Mutating a minibinder against a DUF2750 domain-containing protein

The target is a DUF2750 domain-containing protein from Enterobacterales.

Target sequence: MNKVAVIQKVFGESMGATLVGYSTAEIFFDQWEPWNDLPIRLVFDNGQIIAVAWSKFDDLWLSNDLSLPFDIYDSQVRWVENAIDDINQLLGGVILSVSLGQDYLEVEEQKILLDTRLIIETDRGVMDIFDALDENGYAYLPTRPQNLTQCVP

Starting minibinder, 69 residues: MTEKKFKKYMKRIVHLAKKRLREKGEPSYSKIPDAVKEVAEEKKDNPKLKEVVKEFFKGKYGDLEEFFN

Here is the predicted structure of the unmutated complex.
Amino acid sequence: MNKVAVIQKVFGESMGATLVGYSTAEIFFDQWEPWNDLPIRLVFDNGQIIAVAWSKFDDLWLSNDLSLPFDIYDSQVRWVENAIDDINQLLGGVILSVSLGQDYLEVEEQKILLDTRLIIETDRGVMDIFDALDENGYAYLPTRPQNLTQCVP
Amino acid sequence: MTEKKFKKYMKRIVHLAKKRLREKGEPSYSKIPDAVKEVAEEKKDNPKLKEVVKEFFKGKYGDLEEFFN
């Protein structure tokens, strides 16, 4: 199933819902550290939880449950609520659209343009969940970027 | 050491390497192998990581791609 179809399936019932919170993972190794190759878990007021993880290159992993995209073996994990200050102004936002955005990915000194951004537009701004070397990067954008592939609606 | 244990700790070293590159503002896949070597050298005396680092420098793991998620 391609990324557009998976986004439509997973986010379709959350259109018009309010983002009320999210959690991200920390793993214990001598101290608790953020580990953004594990998903962000978005929580909506309609009771939906949507988990998002970027992985190798442009692979997007989406889930409606608390599963994980890979084996963490016996690692200790904790889930921290609302820990990313940059995107916290989006809490309480109503979801207006979900789109794919492109960025360049450098491999072997070549830049390749790939769909590596998940762009969630709300009435309070935009959440950009992007691939940062096979881990999630997070950014707030005040306005919707151009040149997106709109997936929902 | 077992392959499972090696993969667990090697994923940790790769994670630290990627974090280093992102914090420097250099998020490039082509730089990951050198960053992994830097982290491994720094961790070679860490009680939890020294065996993994030793196996890494022997070349037992093959290539690094299987550890990028």

All structures and binding outcomes here are computer predictions, not measurements.

The first variant changes binder Leu21 to Ile and Tyr29 to Asn. It is inferior by the score to its parent, the best design so far, and is set aside. In the parent, both residues rest against target Leu133. Tyr29 also contacts target Phe57, Leu105 and Asp134, hydrogen bonding to the aspartate's side chain and backbone. Asn is probably too small and polar to cover this largely hydrophobic patch, but the variant cannot be placed reliably on the target, so its contacts are unknown.

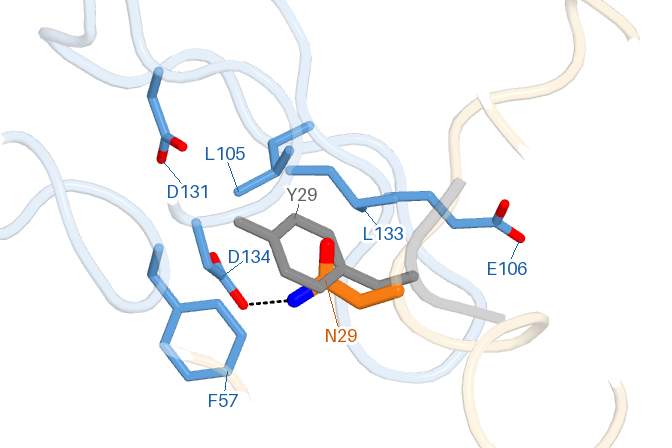
Tyr29 to Asn, with the old side chain in gray, the new one in orange, and target residues including Phe57, Leu105, Leu133 and Asp134 in blue. Each close-up shows one of several predicted models, with close polar atoms joined by dashes; the description keeps to bonds found in a majority of the models.

Next, binder Lys18 to Tyr is paired with Ser28 to Met. Predicted affinity decreases sharply. The parent's Lys18 lies against target Leu133, hydrogen bonds to its backbone and forms a salt bridge with target Asp134, while Ser28 hydrogen bonds to target Glu106. No dependable complex emerges for the variant, but removing a positive charge and a small hydrogen bond donor plausibly suits this acidic area poorly.

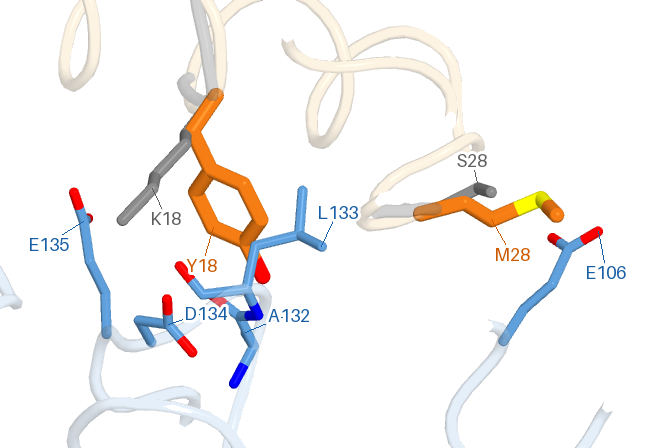
Lys18 to Tyr and Ser28 to Met, overlaid on the parent's pose near target Glu106, Leu133 and Asp134.

Changing binder Arg12 to Asn and His15 to Tyr is predicted to impair binding greatly. Arg12 normally leans on target Phe29 and pairs with target Glu33. His15 sits against target Trp35 and hydrogen bonds to the target at Trp35, Glu135 and the Pro34 backbone. Asn lacks arginine's reach and charge, and Tyr may be too large for histidine's polar niche, although the variant's position is too uncertain to check this.

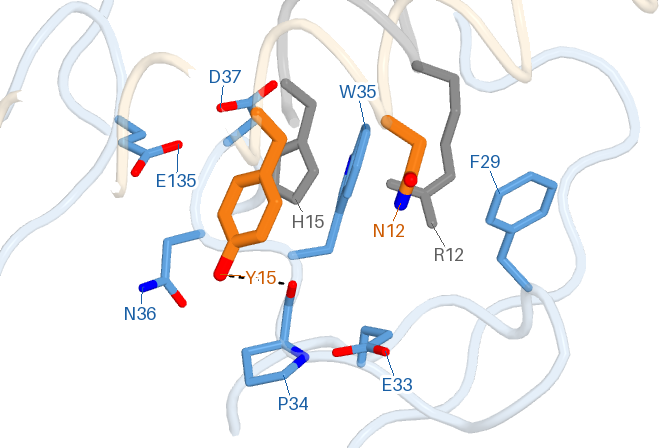
Arg12 to Asn and His15 to Tyr beside target Phe29, Glu33, Trp35 and Glu135.

A variant with binder Arg12 to Thr and Glu65 to Asn is inferior by the score. The parent's Glu65 only grazes target Lys56, so suspicion falls more on the loss of Arg12, whose reach to target Phe29 and Glu33 a short Thr is unlikely to match. With paired mutations and no trustworthy bound structure, that remains an inference.

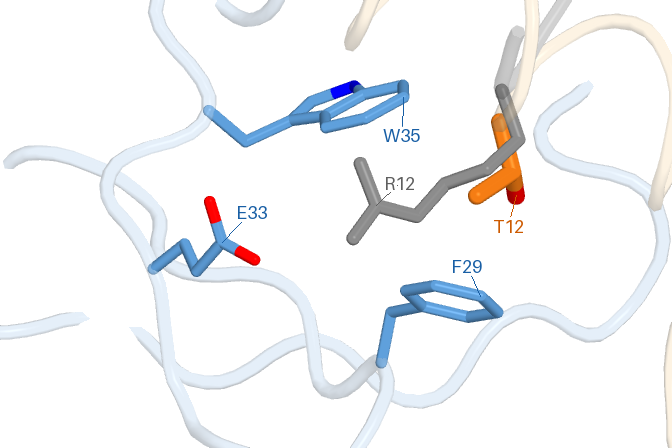
Arg12 to Thr with target Phe29, Glu33 and Trp35.

The binder next receives Tyr9 to Ala, Lys11 to Leu, Lys18 to Tyr and Asn46 to Lys, and predicted affinity decreases by a wide margin. In the parent, Tyr9 meets target Phe29, Lys11 meets target Phe70, and Asn46 brushes target Asp30. The new contacts are unresolved. Losing the ring at position 9 could add to the cost of losing the Lys18 salt bridge to target Asp134.

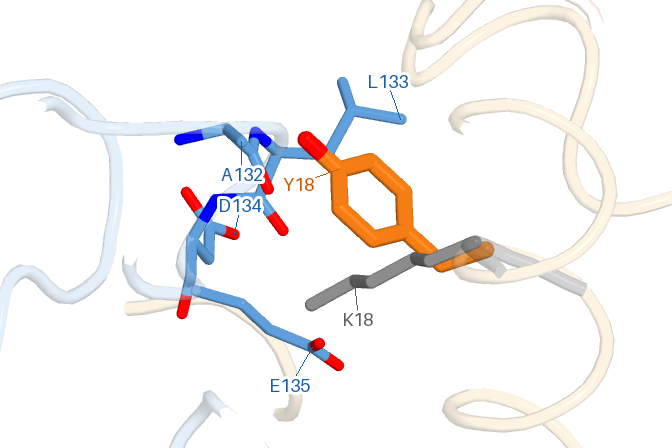
Lys18 to Tyr, superimposed on the parent's pose beside target Leu133, Asp134 and Glu135.

Together, binder Lys8 to Ile, Arg22 to Glu, Pro27 to Leu and Glu65 to Gly are predicted to impair binding. The parent's Lys8 lies along target Tyr73 and pairs with target Asp74, Arg22 does likewise with target Ala132 and Glu135, and Pro27 touches target Leu133. Neither Ile nor Glu can make those salt bridges, and Glu22 might repel target Glu135, though no reliable pose supports this reading.

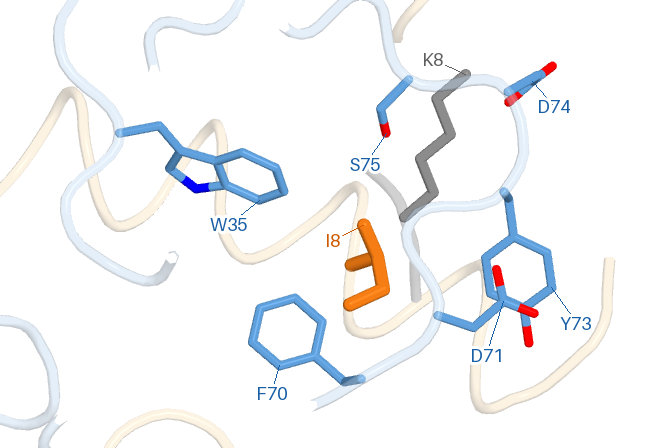
Lys8 to Ile near target Phe70, Tyr73 and Asp74.

With binder Lys18 to Ala and Ile32 to Glu, the design is far inferior by the score. Both original side chains help enclose target Leu133. The variant's binding mode is unclear, but Ala gives up lysine's length and charge, and Glu would put a carboxylate beside a hydrophobic residue in an already acidic region.

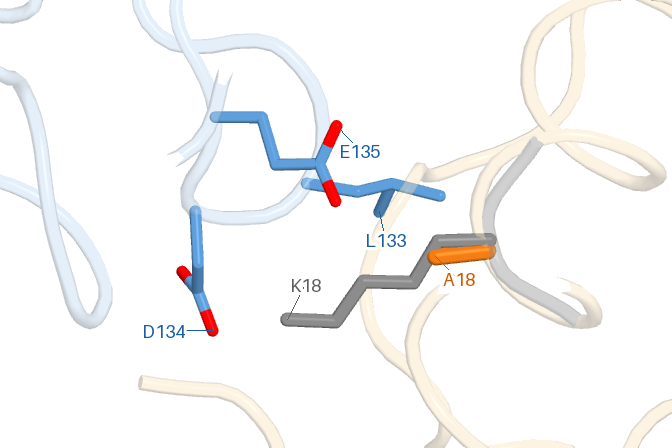
Lys18 to Ala, laid over the parent's pose with target Leu133, Asp134 and Glu135.

Binder Leu21 to Ala comes with Tyr29 to Lys, and predicted affinity decreases. The model does not settle on a complex. Ala would offer target Leu133 less surface than Leu does, and a flexible, charged Lys is probably a poor substitute for a ring against target Phe57 and Leu105.

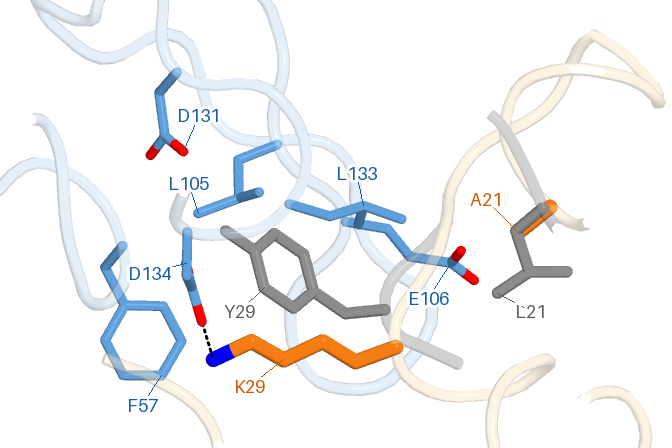
Tyr29 to Lys and Leu21 to Ala among target Phe57, Leu105, Leu133 and Asp134.

Another variant combines binder Arg12 to Ala, Arg22 to Leu, Tyr29 to Phe and Glu65 to Pro. It is inferior by the score. The arginines that pair with target Glu33 and Glu135 are gone, and Phe keeps the ring of Tyr29 without a hydroxyl to offer target Asp134. The placement is uncertain, and amid these other losses we cannot tell whether Phe alone would be tolerated.

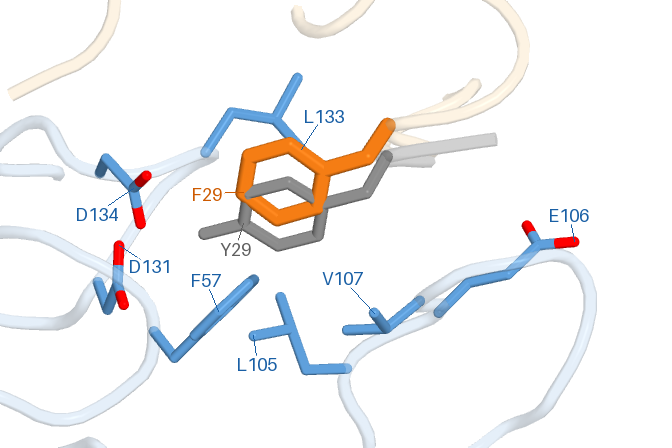
Tyr29 to Phe with target Phe57, Leu105, Leu133 and Asp134.

Mutating binder Arg12 to Lys, Lys18 to Asp, Pro27 to Glu and Tyr29 to Asn is predicted to impair binding severely. In the parent, the last three all contact target Leu133. No credible pose is available, but two new acids near target Asp134, along with the loss of the aromatic ring, offer a likely explanation. The starting design is still the parent.

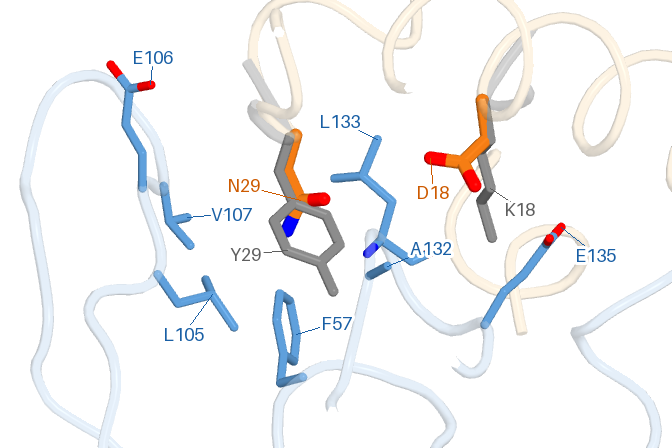
Tyr29 to Asn and Lys18 to Asp, overlaid on the parent's pose near target Phe57, Leu105, Leu133 and Glu135.

The next variant changes binder Leu49 to Tyr and Phe68 to Ser. Predicted affinity increases, and it becomes the parent. Leu49 has no consistent target contact and Tyr49 just reaches target Phe29, while position 68 skims target Lys56 and Asp134 as either residue. The clearer gains lie elsewhere: binder His15 hydrogen bonds to target Asp37, binder Glu65 settles against target Lys56, and binder Asn69 meets target Phe70. A smaller residue at 68 may let the binder's tail seat better, but neither mutation is tested alone.

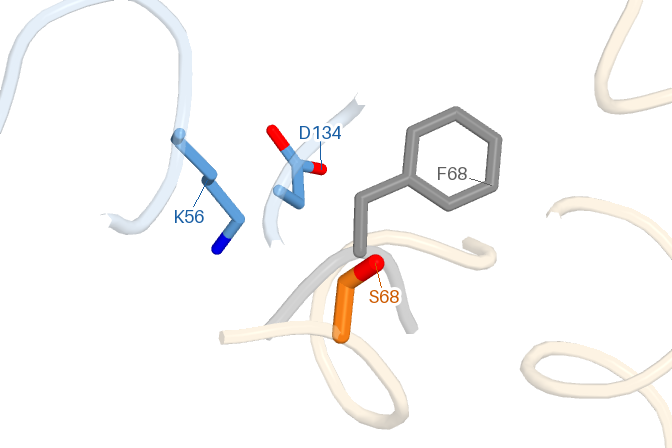
Phe68 to Ser beside target Lys56 and Asp134.

On this parent, binder Arg12 to His and Ser68 to Met leave predicted affinity about the same and are not kept. His12 preserves contact with target Phe29 and Trp35 and replaces the salt bridge to target Glu33 with a hydrogen bond. Met68 rests on target Asp134. Binder Lys18 gains a salt bridge to target Glu135, but binder Arg22 and Ile32 lose touch with target Leu133, so gains and losses may cancel.

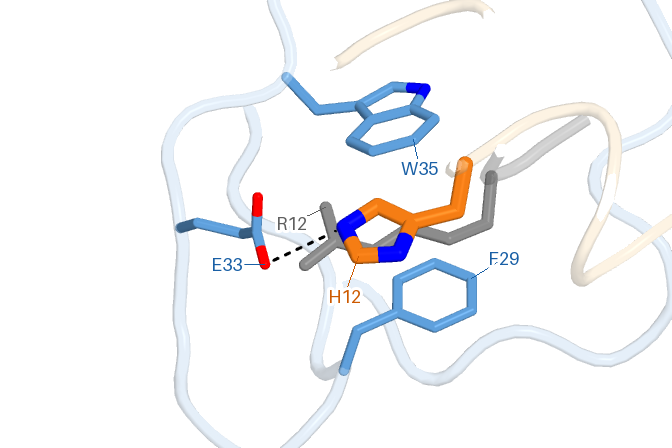
Arg12 to His with target Phe29, Glu33 and Trp35.

Binder Lys48 to Val with Ser68 to Ala is inferior by the score, so the parent stays. Lys48 forms a salt bridge with target Asp30, which Val hardly reaches. Ala68 keeps a faint contact with target Asp134 but not with target Lys56. The lost charge pair is the more obvious cause, though the serine may matter too.

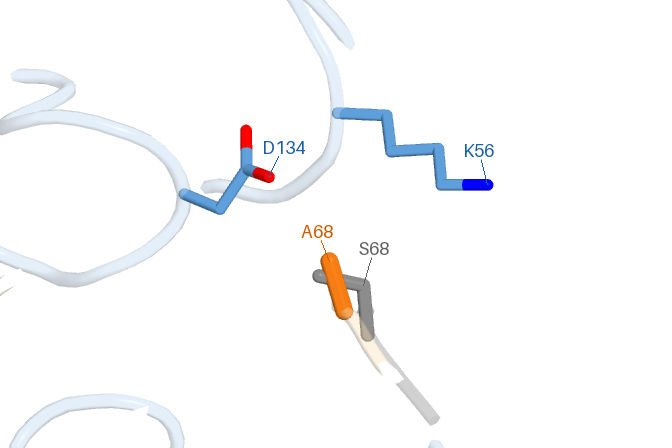
Ser68 to Ala near target Lys56 and Asp134.

A variant carrying binder Lys8 to Arg and Phe57 to Arg is about level by the score and is not adopted. Like the lysine, Arg8 contacts target Phe29, Tyr73 and Ser75, but it exchanges the salt bridge to target Asp74 for a hydrogen bond to the Tyr73 backbone. Binder Lys4 takes over the pairing with Asp74, perhaps compensating. Binder position 57 makes no lasting target contact before or after.

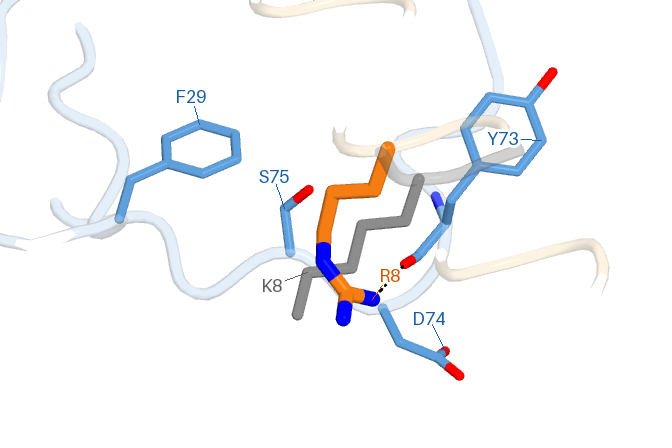
Lys8 to Arg among target Phe29, Tyr73, Asp74 and Ser75.

Binder Lys8 to Arg and Arg12 to His now appear together, along with Val36 to Ala and Phe67 to Tyr. The set is predicted to improve binding, and all four are carried forward. Arg8 again hydrogen bonds to the target's Tyr73 backbone, and His12 to target Glu33. Binder Lys4 and Lys11 gain salt bridges to target Asp74 and Asp37 respectively, while binder His15 loses its bond to Asp37. Positions 36 and 67 have no stable hold on the target. Since Arg8 and His12 each appeared in a neutral variant, the gain could reflect their combination or an indirect effect of the other two mutations; the contacts do not decide.

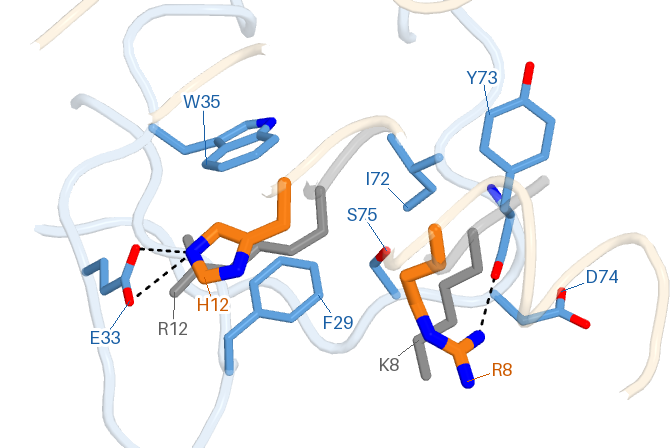
Lys8 to Arg and Arg12 to His with target Phe29, Glu33, Trp35, Tyr73 and Asp74.

With binder Arg22 to Lys and Lys54 to Glu, the variant is superior by the score and replaces the parent. Lys22 does what the arginine did, lying against target Ala132, hydrogen bonding to its backbone and pairing with target Glu135. Position 54 has no regular target partner in either form. The backbone of binder Ser68 gains a hydrogen bond to target Lys56, while binder His15 loses packing against Glu135 and binder Lys18 loses its salt bridge to it. These shifts do not clearly explain the improvement.

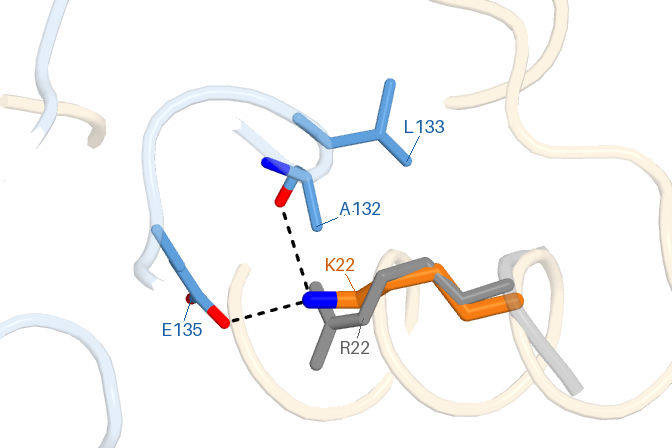
Arg22 to Lys beside target Ala132, Leu133 and Glu135.

This last variant is the best overall, far superior by the score to the starting design. It carries Lys8 to Arg, Arg12 to His, Arg22 to Lys, Val36 to Ala, Leu49 to Tyr, Lys54 to Glu, Phe67 to Tyr and Phe68 to Ser, and its interface is predicted with confidence.

Final sequence: MTEKKFKRYMKHIVHLAKKRLKEKGEPSYSKIPDAAKEVAEEKKDNPKYKEVVEEFFKGKYGDLEEYSN

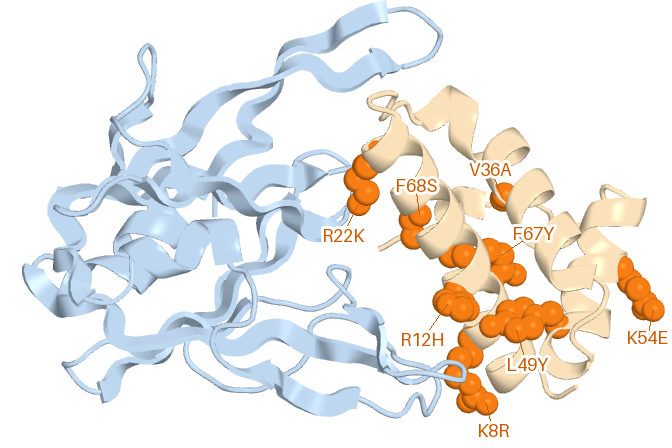
The whole final complex, with the target in pale blue, the binder in pale orange and the side chains that differ from the start as orange spheres.

The predictions favor a binder that covers the target's exposed hydrophobic residues and meets the neighboring acids with positive charges or hydrogen bond donors. Because mutations always came in groups, the preferences at single positions are inferred. Around target Leu133, they favor nonpolar Leu21 and Pro27, a long cationic Lys18, and Tyr29, whose ring also covers target Phe57 and Leu105. Binder position 22 suits Lys or Arg facing target Glu135.

Along the rest of the binder's first helix, Tyr9, His15 and either His or Arg at 12 cover target Phe29 and Trp35, with positions 12 and 15 also bonding to target Glu33 and Glu135. Long basic side chains at binder positions 4, 7, 8 and 11 suit target Tyr73, Asp74 and Asp37, and binder Lys48 suits target Asp30. In the binder's tail, Glu65, Ser68 and Asn69 engage target Lys56 through their backbones. The predictions disfavor acidic residues around target Leu133, loss of the ring at binder position 29, short side chains at 12, and removal of the positive charge at 18, 22 or 48.